# Reading a nanobody's interface with an HNH domain protein

Target, an HNH domain-containing protein from Clostridium: MSYKHCVNCGSTRLLQKHHVIHRSECGALIHCKKNLVYLCRKCHTEETYAVHQKNGHELDIKLKLEFQNWLESVFTEDRYTLDEIRKKLDISKDAARSLSKLMDIDRGAYCREDIIRTAMGGKIIDLEEIK

Starting nanobody: EVQLVESGGGLVQPGGSLRLSCAASGRTFSGYAMGWFRQAPGKGRELVASISHFGLLTYYPDSVEGRFTISRDNAKRMVYLQMNSLRAEDTAVYYCAAAEGGAFDPGSYYWGQGTQVTVSS

Computed backbone of the complex, before any changes:
Amino acid sequence: MSYKHCVNCGSTRLLQKHHVIHRSECGALIHCKKNLVYLCRKCHTEETYAVHQKNGHELDIKLKLEFQNWLESVFTEDRYTLDEIRKKLDISKDAARSLSKLMDIDRGAYCREDIIRTAMGGKIIDLEEIK
Amino acid sequence: EVQLVESGGGLVQPGGSLRLSCAASGRTFSGYAMGWFRQAPGKGRELVASISHFGLLTYYPDSVEGRFTISRDNAKRMVYLQMNSLRAEDTAVYYCAAAEGGAFDPGSYYWGQGTQVTVSS
């Protein structure tokens, strides 16, 4: 049995897919499954606390930090080839090629910090800045 | 795939407390969002707590908010449900569930076999 629900409020109604890292932030992740969450219409767009509304910053940051922590958990080595990056993110070869254009290559590989920062749309979230 | 085993259920008086545990084995535990569901006789399963992969998002329905707390220890591959101020209507089989993916993907939940919680005077 499937129990799809809003990651913020648990509602099972009017669920919409939300890209944690937006296409404008990193288009290579548009089909990355870890970059997708479900939010109900209220938490996605309608209420003042919704992720796309003026007071949605806290939810947006929590979602992005969860994604960043996932990246940190799968990229544990110093350097990765493009094919290794593609497999860990579970994205297409075309998406991986698009991602590679945003990073510097050194001796056939990409450094961990560059991979994570680029996948986050260029900005690493610091937990202390949330306070 | 992941295998889940619940423990900690039992008989308790109204107002009492129980702590349920869920031990996970298999693939990387941090790859799963986790939840606790319950099923009372003659009713469907209902979500009573969920926790994101790294614990930054938690959810509780109104019926248990303030009384139940979900937590996880990724290093030990454990999920917990602390249940306080228990009421007769909390009587149910409690199930640990794991959802693969960056979200609670509706296509695949892995389920434990359940542990009975009975709240009775």

The site spans the target's N-terminal loop around Y3 and H5, the region near K34, and a helical face running from K62 to W70. Numbering is sequential along each chain, with no antibody scheme applied.

No binder here has been made or tested, so all structures and binding effects are predictions. Each round makes substitutions in the baseline, the best nanobody so far.

## The N-terminal loop and the helical face

Q: Binder S108, in CDR3, has no steady target contact. What does S108→Y do in round 1?

A: It ranks better and becomes the baseline. Y108 packs on target Y3 and H5, hydrogen bonds to H5 and pairs backbones with Y3. Binder R45 and Y109 lose Y3, but an aromatic ring reaching both target residues appears to outweigh that.

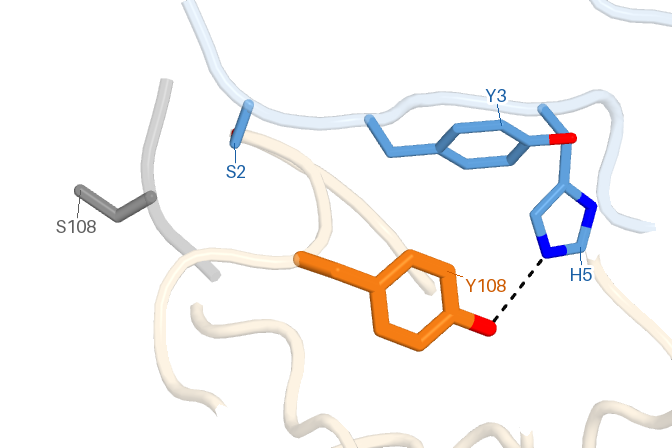
S108→Y near target Y3 and H5, old binder overlaid on the new pose, with the old side chain gray, the new orange and target residues blue. Throughout, dashed lines are the polar contacts of just the one model drawn; only those that persist from model to model count as bonds in the text.

Q: Round 2 tries L57→Y/G101→Q. In CDR2, L57 packs on target V7, K62 and L63; in CDR3, G101 makes a backbone hydrogen bond to target K34. What follows?

A: The design ranks far worse, with no reliable placement on the target. Either larger side chain might crowd the interface, but their effects cannot be separated.

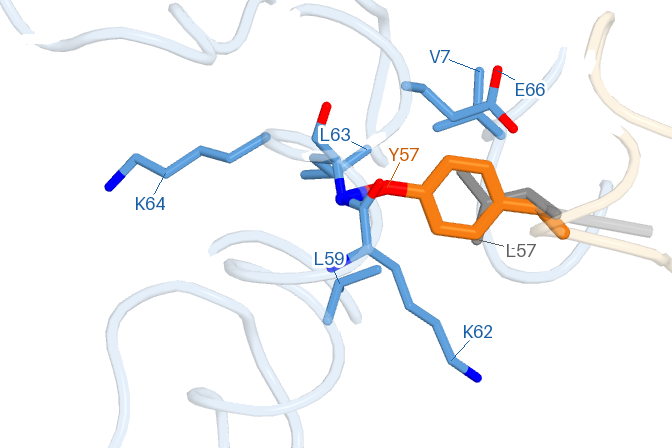
L57→Y near target V7, K62 and L63.

Q: Binder G31 in CDR1 and H53 in CDR2 make backbone hydrogen bonds to target K34 and E66, respectively. How does round 3, G31→D/H53→A, fare?

A: Computed binding goes up, and both substitutions are kept. Both bonds survive, while D31 also packs on K34 and hydrogen bonds to target W70. Elsewhere, binder D105 gains a salt bridge with target K4. An acid plausibly suits this lysine-bearing patch, though neither substitution is tested alone.

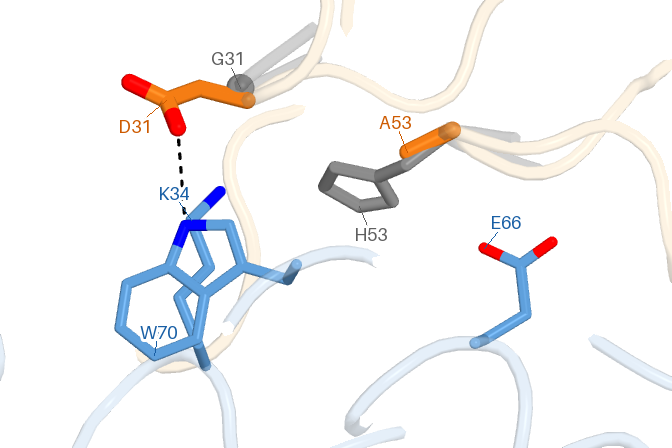
G31→D/H53→A near target K34, E66 and W70.

Q: Binder Y59, in CDR2, rests on target C9 and G10. Does Y59→F matter in round 4?

A: The ranking is about the same, so the baseline stands. F59 keeps both contacts, suggesting the hydroxyl contributes little. A few contacts elsewhere disappear, including the salt bridge to target K4.

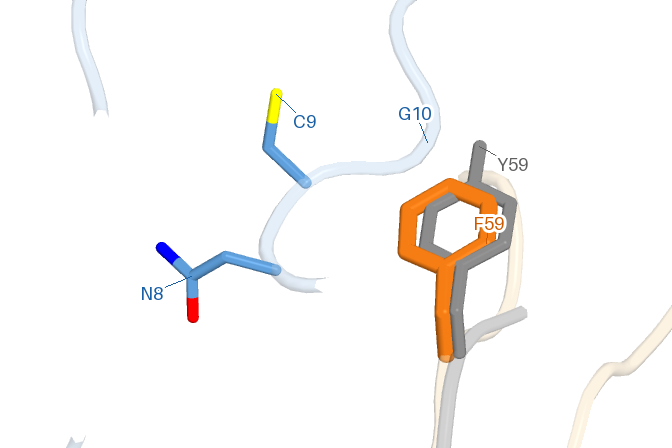
Y59→F near target C9 and G10.

## Around target K34 and E66

Q: In CDR3, binder G102 pairs its backbone with that of target K33. What comes of G102→Y in round 5?

A: Predicted binding is essentially unchanged, and glycine stays. Y102 packs on target K33 and K34 but gives up the backbone bond, perhaps an even trade.

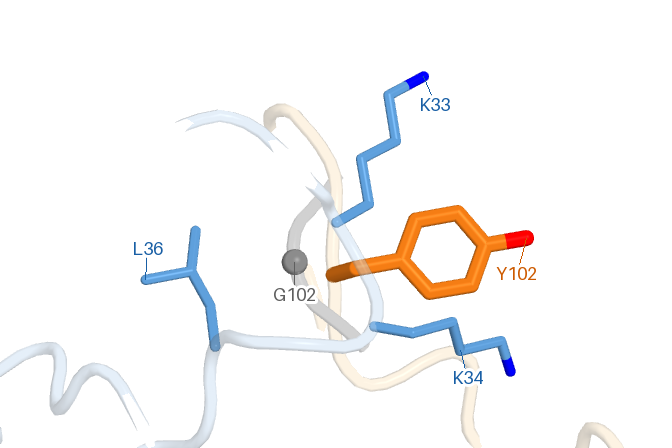
G102→Y near target K33 and K34.

Q: Round 6 tests S52→N/G102→Q. Binder S52, in CDR2, packs against and hydrogen bonds to target E66, while G102 still holds the K33 backbone. What is the effect?

A: The pair is computed to be unfavorable. N52 still touches E66 but loses the hydrogen bond, and Q102 only grazes the target. Either lost bond could explain the decline.

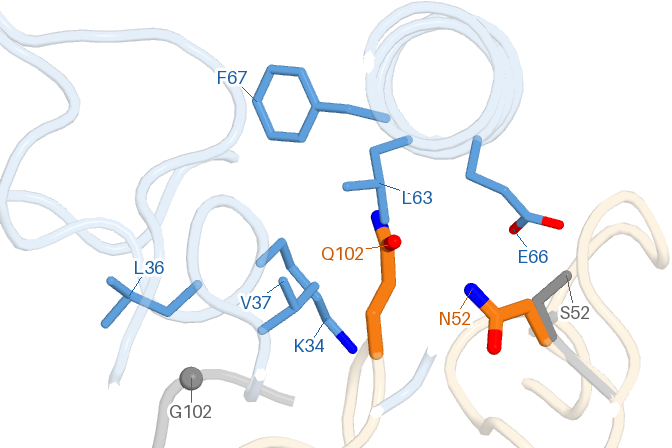
G102→Q/S52→N near target K34, V37 and E66, old binder overlaid on the new pose.

Q: Round 7 makes Y32→L/L56→K/L57→F. In CDR1, Y32 has no steady contact. In CDR2, L56 packs on target L65 and E66 and bonds to E66 through its backbone, while L57 lies on target K62 and L63. How does it rank?

A: Far worse, and no dependable pose emerges. Lysine near target K62 might be repelled, or a ring at 57 might not fit, as suspected in round 2. The cause remains open.

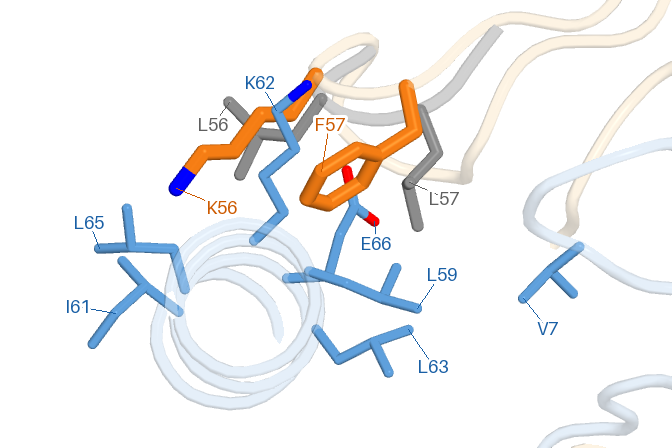
L57→F/L56→K near target K62, L63 and L65, variant overlaid on the earlier pose.

Q: Binder S52 and L56 both hold target E66, and P106 in CDR3 packs on target Y38. What about S52→N/L56→Y/P106→I in round 8?

A: It is predicted to bind far worse, without a trustworthy pose. Since N52 allowed a pose in round 6, suspicion leans toward the other substitutions or the combination.

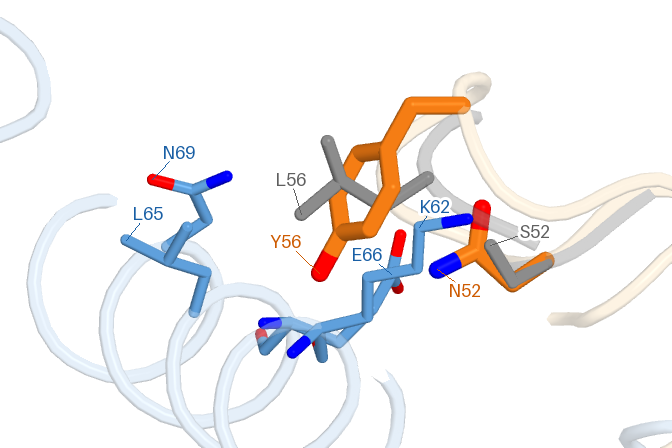
L56→Y/S52→N near target L65 and E66, variant overlaid on the earlier pose.

## CDR3 and the target's strands

Q: Round 9 brings T28→P/G102→V/D105→G. In CDR1, T28 has no steady contact; G102 bonds to the target's K33 backbone, and D105 forms a salt bridge with target K4. Where does computed binding go?

A: Up, and all three enter the baseline. V102 packs on target K34, E66, F67 and W70, and binder F104 gains target H5 and V7. P28 remains without steady contact, and G105 only brushes the surface. Compact, nonpolar valine may fit beside the aromatic rings well enough to offset the lost polar bonds, although the credit belongs to the trio.

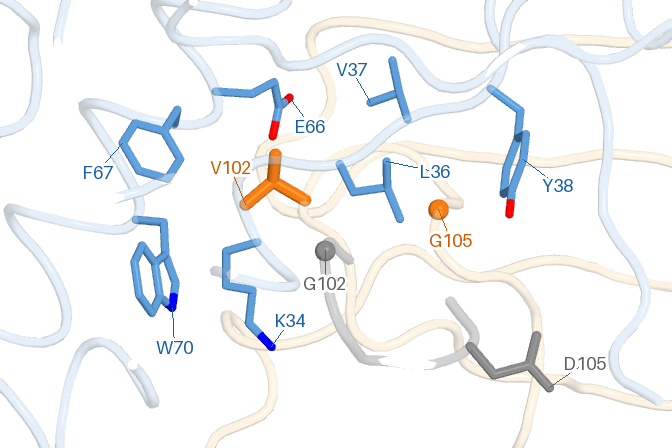
G102→V/D105→G near target K34, F67 and W70, old binder overlaid on the new pose.

Q: Binder P106 now only skims the target, including strand residues L36 and Y38. What does round 10, P106→I, change?

A: The design ranks about level, and proline stays. I106 packs on L36 and Y38, but binder E100 loses its salt bridge with target K33, possibly cancelling the gain.

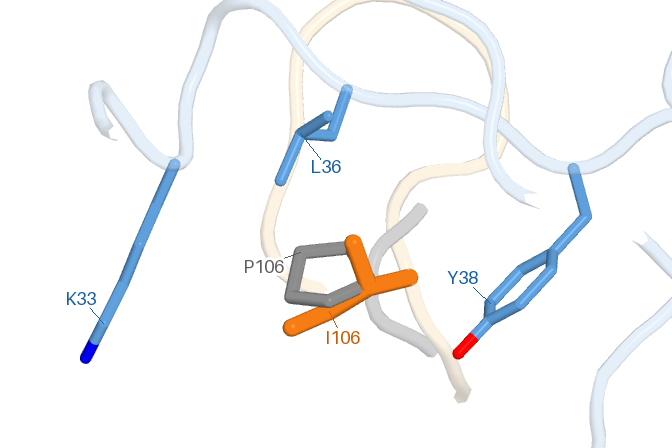
P106→I near target K33, L36 and Y38.

## CDR2 and its neighbors

Q: Binder L57 packs on target K62 and L63, and Y59 on target C9 and G10. How does L57→I/Y59→L perform in round 11?

A: The pair is predicted to bind better and is carried forward. I57 retains both contacts and adds target V7, while binder L59 packs on V7 instead of C9 and G10. Two aliphatic side chains meeting on one valine probably make a snugger hydrophobic patch.

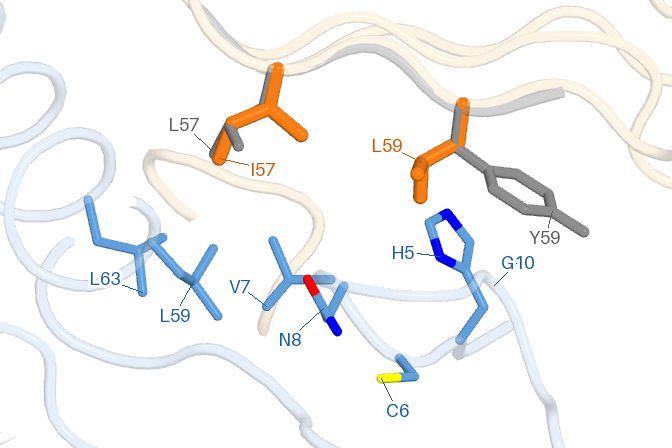
L57→I/Y59→L near target V7 and L63.

Q: Round 12 tries L56→R/L59→T. Binder L56 packs on target K62, L65 and E66, with a backbone bond to E66, and binder L59 packs on target V7. What happens?

A: It ranks worse and is dropped. R56 keeps those contacts, adding a salt bridge with E66 and a hydrogen bond to target N69. T59 touches target C9 and bonds to the V7 backbone but stops packing on V7. The new polar bonds may not repay the loss of leucine's hydrophobic contact.

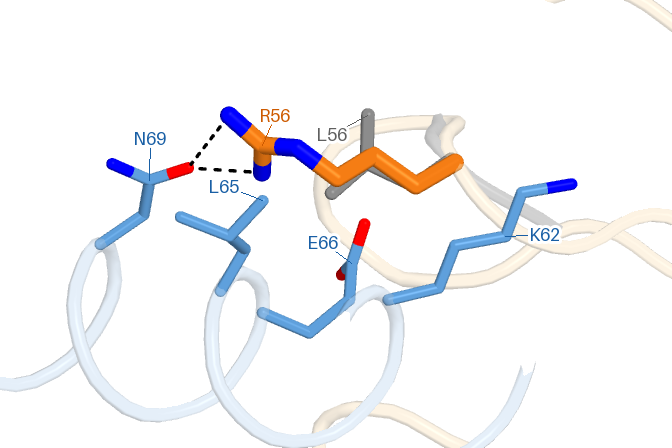
L56→R near target K62, L65, E66 and N69.

Q: In CDR2, S50 lightly touches target H5, and L56 still lies on target K62, L65 and E66. What is expected of S50→P/L56→W in round 13?

A: It is expected to hurt greatly, and the binder cannot be placed with confidence. Proline could distort the strand entering CDR2, or tryptophan could be too bulky against the helix.

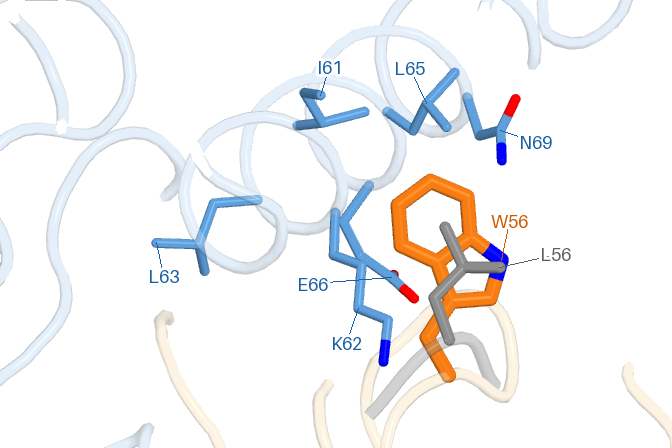
L56→W near target K62, L65 and E66, variant overlaid on the earlier pose.

Q: Binder A53 contacts target E66 through a backbone hydrogen bond. How does A53→W do in round 14?

A: Computed binding goes down, so alanine stays. W53 keeps the bond and packs on target K34, E66 and W70. Binder D31 gains a salt bridge with K34, while E100 loses its backbone bond there. The contacts do not clearly explain the decline, though the ring may crowd a patch V102 already occupies.

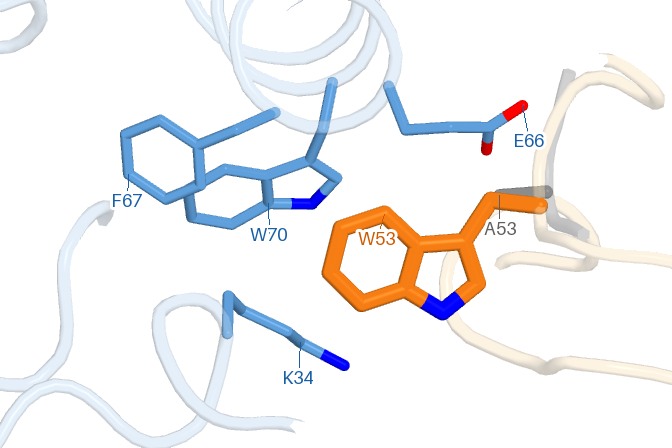
A53→W near target K34, E66 and W70.

Q: Round 15 combines F54→W/G105→Q/Y108→F. In CDR2, F54 packs on target E66, N69 and W70, with a backbone bond to E66. G105 grazes the target's strands, and Y108 holds target Y3 and H5. What results?

A: The set is computed to be unfavorable. W54 trades W70 for target S73, Q105 packs on target L36 and Y38, and F108 keeps Y3 but loses H5. Binder D31 also loses its bond to W70. The weakened contact with W70 and H5 may outweigh the additions.

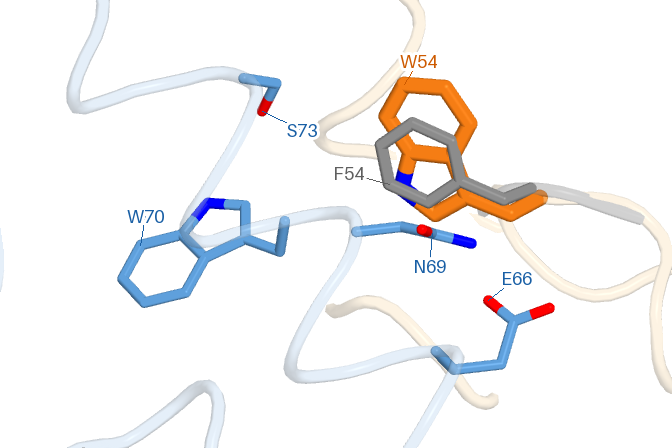
F54→W near target N69, W70 and S73.

## What the target wants

The best design comes from round 11 and carries T28→P/G31→D/H53→A/L57→I/Y59→L/G102→V/D105→G/S108→Y. It ranks far better than the start, with a confidently predicted interface.

Its sequence: EVQLVESGGGLVQPGGSLRLSCAASGRPFSDYAMGWFRQAPGKGRELVASISAFGLITLYPDSVEGRFTISRDNAKRMVYLQMNSLRAEDTAVYYCAAAEGVAFGPGYYYWGQGTQVTVSS

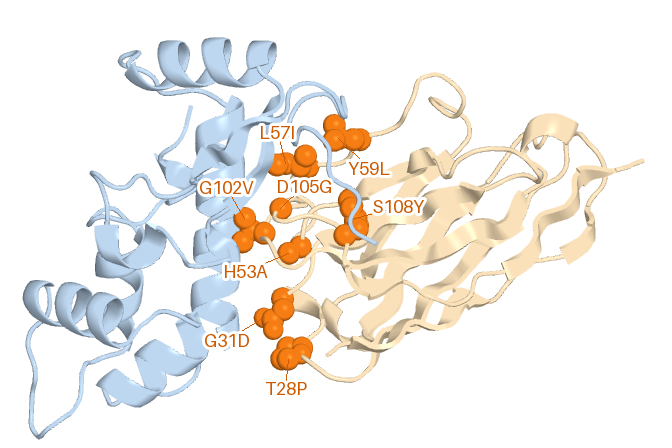
The final complex, target pale blue and binder pale orange, with side chains that differ from the start as orange spheres.

The predictions favor a CDR2 that cradles target E66 with the S52 hydroxyl and the backbone of binder positions 53 to 56. Position 53 suits a small side chain, F54 covers target W70, and aliphatic L56, I57 and L59 span the helix and target V7.

Around target K33, K34 and W70, they favor the binder's acidic D31 and E100 beside a compact, nonpolar V102. At the N-terminal loop, binder Y108 engages target Y3 and H5, supported by F104 and framework residues F37, L47 and W111.

Avoid tryptophan at binder position 53. Be wary of asparagine at 52, aromatic or basic residues at 56, and aromatics at 57, although these fare poorly only in combinations. Extra contacts alone do not ensure better predicted binding.